# Substitutions in a minibinder against a Micrococcales restriction endonuclease

The target was a restriction endonuclease from Micrococcales.

Target sequence: MPPNHYRAGADFEREVRAHLIRHGYEVIRSAGSKTKVDLLAFKTGQVLVIQCKRNGSLPPAERVEVRRIAALIPTALPLLAARPGITFNMLTGDGPHDRTPWAPDPKETP

Starting binder sequence: MKKKKKEFMVVKILIPDNLSKKEKKKRVKEGKKVAEKYKKENKIDRVMPMPMALTKKMLERIKRIEKLLKANKIPILTIEDGKIISVWRPEDDQ

Folding the sequences together gives this model.
């Protein structure tokens, strides 16, 4: 059986989660479709509200919702994770081009 | 009546480790229903369910997650066996 699009999307989410864990975040996945958030990641003083879209194209309603949810959490950043590799953009407005590159801080050596 | 709270809550749904896979799914479903009811009754904007199996490995992770949520001032609703066993908000820490 060839892989389907669900598997490719789930694999990308897993890669994003693993990437953030390597950068010191605890990462949880939403267990409900009503949240419209794929991942919630956090470390002390920083929260990330993340949608994962491999092609970098987040529908308008989802862009609005991710930003709205992040605004409910004072320290949260609304992020879109996409290919190539793992690339993050912070959503700075509701428009399709309202985004700024973001990257997690380098892992701090103990 | 009153305005909906501008509040996002993480909902810890604690799942006993000694349950079958089917019963664990049932407990997750029950926990989500309790969380939605709490959200509506308290006019909370958004809840994010987080089912957590109570394995030894997960207990340490659960403690770590709770500490980080509190450090970031994210309210926590804890549900076990279909019952709300605690509610934490930043105001509750002295």
């Amino acid at each position: 059986m060839p892989p389907n699009h669900y598997r490719a999307g789930a694999d990308f989410e897993r890669e994003v989660r693993a990437h953030l864990i390597r950068h010191g975040y605890e990462v949880i996945r939403s267990a409900g479709s009503k949240t419209k958030v794929d991942l919630l990641a956090f470390k002390t003083g920083q929260v990330l509200v993340i949608q994962c879209k491999r092609n970098g194209s987040l529908p308008p309603a989802e862009r609005v919702e991710v930003r709205r949810i992040a605004a409910l959490i004072p320290t949260a950043l609304p992020l879109l994770a996409a290919r190539p590799g793992i690339t993050f953009n912070m959503l700075t407005g509701d428009g399709p081009h309202d985004r700024t590159p973001w990257a997690p801080d380098p892992k701090e050596t103990p | 009546m009153k305005k909906k709270k501008k509040e996002f809550m993480v909902v810890k749904i604690l799942i006993p480790d000694n349950l079958s896979k089917k019963e664990k799914k049932k407990r997750v479903k029950e926990g989500k229903k309790v969380a939605e009811k709490y959200k509506k009754e308290n006019k909370i904007d958004r809840v994010m369910p987080m089912p957590m199996a109570l394995t030894k490995k997960m207990l340490e992770r659960i403690k770590r997650i709770e500490k980080l949520l509190k450090a970031n001032k994210i309210p926590i609703l804890t549900i076990e066996d279909g019952k709300i066993i605690s509610v934490w908000r930043p105001e509750d820490d002295q």

All structures and binding outcomes here were computed, and none was measured.

## Design 1

V34A, V47L and M50P were applied to the starting binder, the first baseline. Met50 had rested on target Ile28, Val47 had grazed target Thr35, and Val34 had no lasting contact. The result was a predicted loss. Pro50 still met Ile28, but binder Lys32 and Met48 let go of target Ala31 and Ile28, respectively, which may explain the cost.

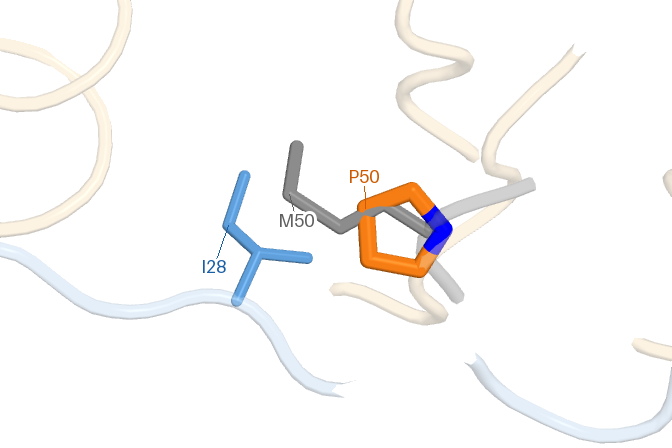
M50P beside target Ile28, with the old side chain gray, the new one orange and the target blue. Dashes in these pictures mark polar contacts in a single prediction; the description keeps to bonds found in a majority of the models.

## Design 2

V47L came with M48I and L68I. Met48 had covered target Ile28, Ser30 and Leu40, and Leu68 had lain against target Glu26, Phe42 and Lys43. A predicted loss followed. Ile48 met target Thr35 instead, and Ile68 missed Glu26, so reduced packing was a plausible cause.

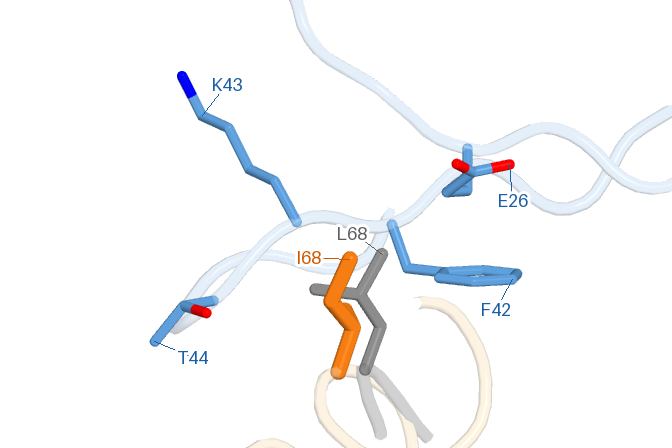
L68I near target Glu26, Phe42 and Lys43.

## Design 3

R61Q, L68F and L69H altered the binder's second helix. Arg61 had formed a salt bridge with target Glu26 and a hydrogen bond to the target's Val27 backbone, while both leucines touched target Phe42. The predicted loss was large. No reliable binding geometry emerged, leaving the removal of charge and disturbed hydrophobic packing as guesses at the cause.

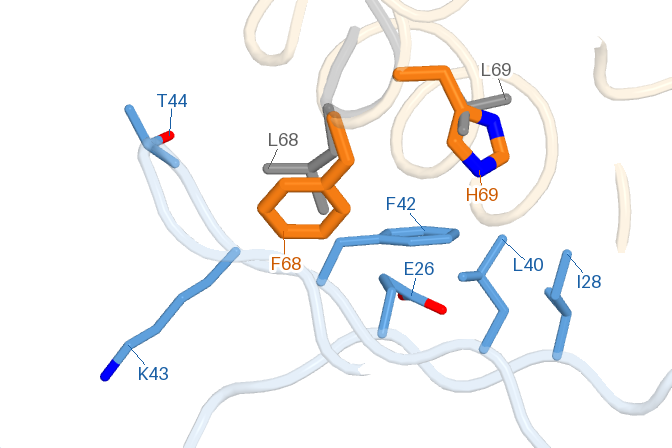
L68F and L69H overlaid on the baseline pose, near target Glu26, Phe42 and Lys43.

## Design 4

R46M, L68A and L69F replaced the same leucines and an arginine that had paired with target Glu65 while sitting near the like-charged target Arg68. They gave a predicted loss. Met46 lay against target Thr35 and Ile69, and Phe69 kept target Phe42, but Ala68 fell short of target Glu26. The new packing perhaps failed to repay that contact and the salt bridge.

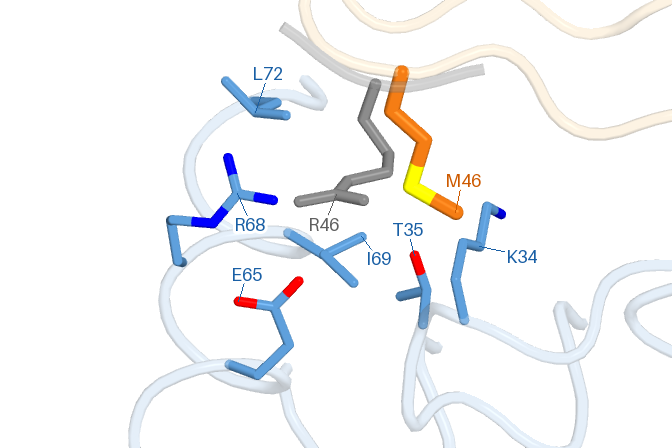
R46M among target Thr35, Glu65, Arg68 and Ile69.

## Design 5

K6L and V10R changed residues that had brushed target Leu72 and Leu40, respectively, while L68N changed a partner of target Phe42. A large predicted loss resulted. The binder could not be placed confidently; polar side chains beside hydrophobic target surface may have been costly to bury.

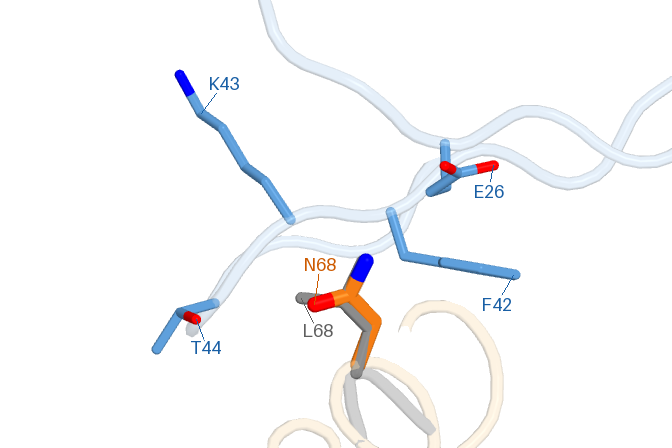
L68N overlaid on the baseline pose, near target Glu26, Phe42 and Lys43.

## Design 6

F8M accompanied M48F and R61L. Phe8, on the binder's first strand, had nestled among target Leu40, Ile69, Leu72 and Ile73. The combination brought a large predicted loss. Although Phe48 added target Val37, Met8 reached only Leu72 and Ile73, and Leu61 could not reproduce arginine's bonds to target Glu26 and Val27. Either deficit could have mattered.

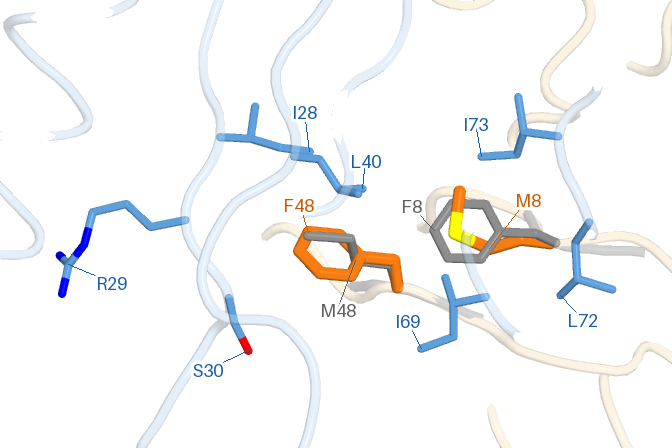
M48F and F8M with target Ile28, Leu40, Ile69, Leu72 and Ile73.

## Design 7

R46N, V47L and M50P revisited the binder's second strand and following loop, which had touched target Glu65, Thr35 and Ile28. This was a predicted gain and became the baseline. The Asn46 backbone hydrogen-bonded to target Thr35, Leu47 settled on target Ile28 and Ser30, and Pro50 met target Arg29 and Ala31. Binder Met48 also paired backbones with Ala31.

Design 1 had shared V47L and M50P, so their value apparently depended on context. Removing Arg46 from beside target Arg68 may have let the strand reseat, though the two designs also differed at binder position 34.

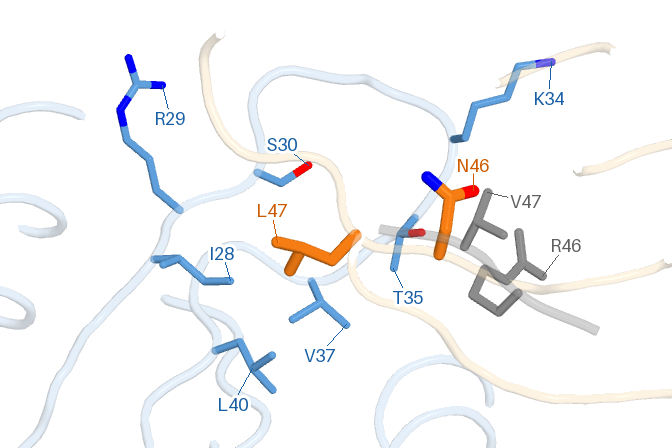
R46N and V47L near target Ile28, Ser30 and Thr35.

## Design 8

F8I, P49V and I65F came next. Phe8 had touched target Ile69, Leu72 and Ile73; Pro49 had skimmed target Ile28, Arg29 and Ala31; Ile65 had leaned on target Glu26, Ile28 and Phe42. The outcome was a large predicted loss. Phe65 kept those partners, but the binder shifted and Ile8 missed Ile69, suggesting that the smaller side chain underfilled its site.

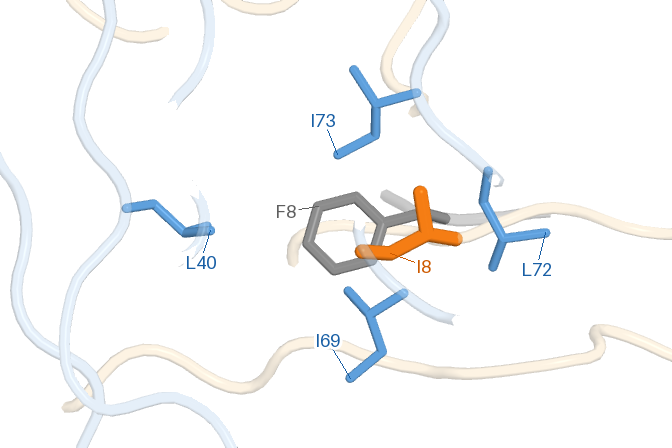
F8I facing target Leu40, Ile69, Leu72 and Ile73.

## Design 9

K5Y, M48I and P49A replaced a lysine without stable contacts, the methionine backbone-bonded to target Ala31, and the lightly touching proline. With a predicted gain, all three entered the baseline. Ile48 kept the backbone bond and added target Ser33, Tyr5 grazed target Leu72, and binder Leu47 reached target Leu40. The strand probably fitted better, but no single substitution could be credited.

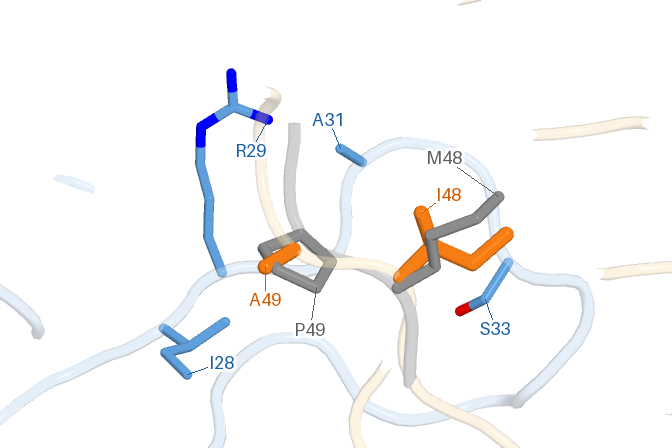
M48I and P49A alongside target Ile28, Arg29, Ala31 and Ser33.

## Design 10

L47N, A49R and L69R were combined. Leu47 had covered target Ile28, Ser30 and Leu40, Ala49 had brushed Ile28, and Leu69 had touched target Phe42. A large loss was predicted, with no dependable pose. Polar groups presumably suited this largely hydrophobic surface poorly.

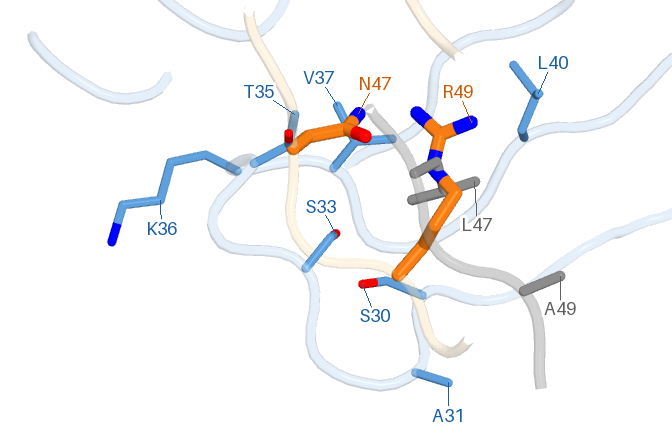
L47N and A49R overlaid on the baseline pose, near target Ser30, Ala31 and Leu40.

## Design 11

M1I changed the binder's unengaged first residue, L47I its contact with target Ile28, Ser30 and Leu40, and R61V a partner of target Glu26. Together they produced a large predicted loss. None of the new residues held a steady contact, so the binder had likely given up two anchors at once.

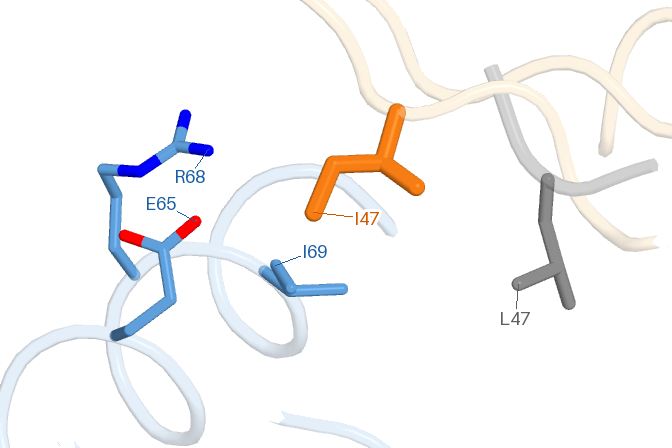
L47I with the old binder overlaid on the new pose, near target Glu65, Arg68 and Ile69.

## Design 12

N46A, L47F and A49F altered the stretch that had met target Thr35, Ile28, Ser30 and Leu40. The prediction was a large loss. Yet Ala46 kept the backbone bond to Thr35, Phe49 rested on Ile28, and Phe47 spread farther, reaching target Val37 through Leu40. Binder Asp45 left target Ile69, but the contacts did not clearly explain the result.

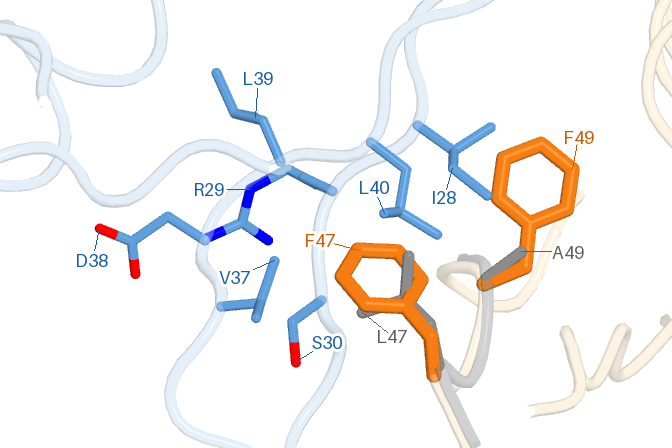
L47F and A49F against target Ile28, Ser30, Val37 and Leu40.

## Design 13

K3E, F8W and I48E replaced an unengaged lysine, the ring against target Ile69, Leu72 and Ile73, and the isoleucine on target Ser33. The design showed a predicted loss. Trp8 added target Leu40, while Glu48 kept its backbone bond but left Ser33. Placing a charge there may have outweighed the larger ring's reach.

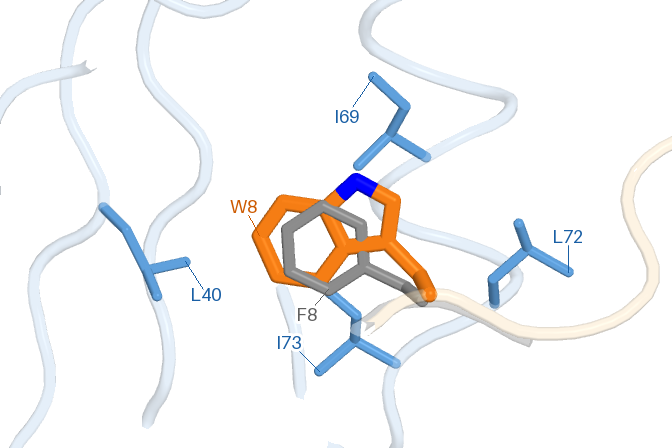
F8W among target Leu40, Ile69, Leu72 and Ile73.

## Design 14

K6V, N46H and L47W changed residues that had met target Leu72 (lightly), Thr35 and the Ile28 patch, respectively. There was a large predicted loss. His46 hydrogen-bonded to Thr35, but Trp47 found no stable partner, and binder Ile48 lost its backbone pairing with target Ala31. Tryptophan was possibly too bulky for leucine's place.

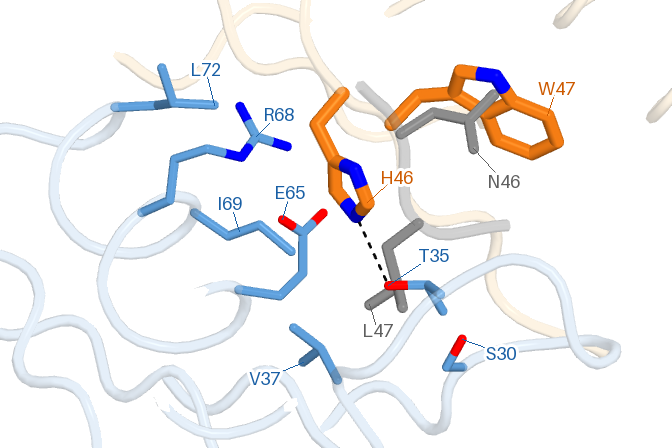
N46H and L47W near target Ser30, Thr35, Val37 and Ile69.

## Design 15

K6I, N46T and L69F involved the light contact with target Leu72, the backbone bond to target Thr35 and packing on target Phe42. The predicted loss was again large. Phe69 added target Ile28, but Thr46 lacked the Thr35 bond, and binder Lys32 released target Ala31. Threonine's branching close to the backbone may have unsettled the strand.

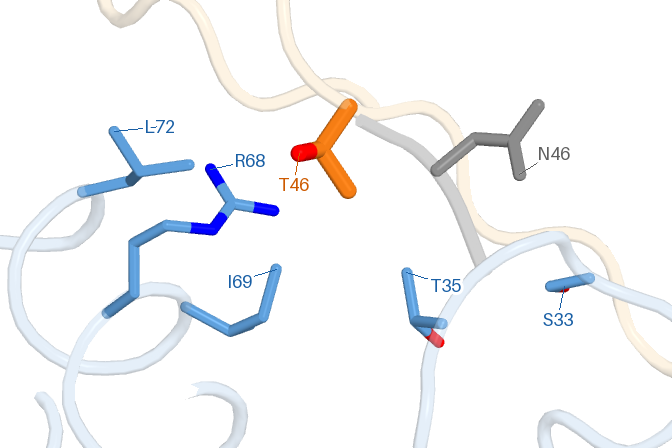
N46T near target Thr35, Arg68, Ile69 and Leu72.

## Design 16

K39R joined L68I and I74V. Lys39, in the first helix, had no lasting partner; Leu68 had touched target Glu26, Phe42 and Lys43, and Ile74 target Val47 and Ile73. A predicted gain carried all three forward. Arg39 reached target Lys34, and the binder's Ile48 backbone hydrogen-bonded to target Ser33. Because Ile68 and Val74 touched less than their predecessors, the benefit plausibly arose along that target loop, though no substitution was tested alone.

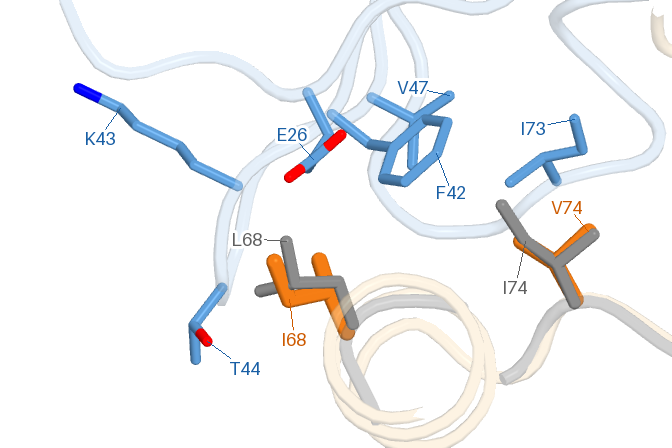
L68I and I74V with target Phe42, Lys43, Val47 and Ile73.

## The resulting binder

Design 16 was the best overall, a large predicted gain over the start. It carried K5Y, K39R, R46N, V47L, M48I, P49A, M50P, L68I and I74V.

Final sequence: MKKKYKEFMVVKILIPDNLSKKEKKKRVKEGKKVAEKYRKENKIDNLIAPPMALTKKMLERIKRIEKILKANKVPILTIEDGKIISVWRPEDDQ

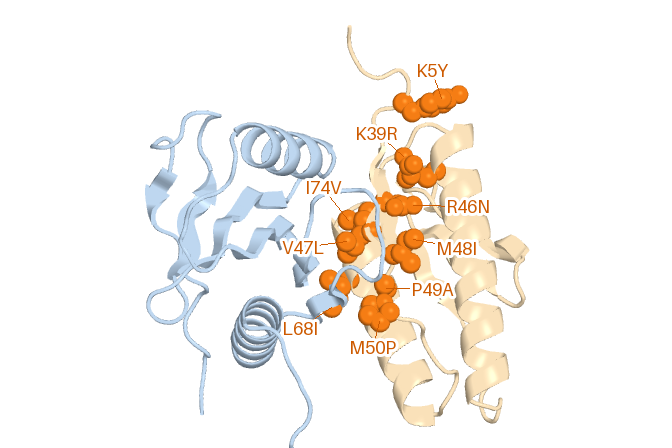
The final complex, with the target pale blue, the binder pale orange and side chains changed from the start as orange spheres.

## What this target wants

The predictions favored a binder strand whose backbone bonded to target Ala31, Ser33 and Thr35, with Asn46, Ile48, a small Ala49 and Pro50. Leucine suited position 47, against target Ile28, Ser30, Val37 and Leu40. Designs exchanging it for asparagine, isoleucine or an aromatic residue all had large predicted losses, although always alongside other substitutions.

They also favored aromatic Phe8 against target Ile69, Leu72 and Ile73, positive Arg61 and Arg64 beside target Glu26, and aliphatic residues at binder positions 65, 68 and 69 around target Phe42. Binder Asn72, never varied, supplied hydrogen bonds to the neighboring target backbone. The predictions argued against shrinking Phe8, removing Arg61, or putting polar or aromatic side chains around Phe42, and bulk that merely added contacts was no guarantee of a gain.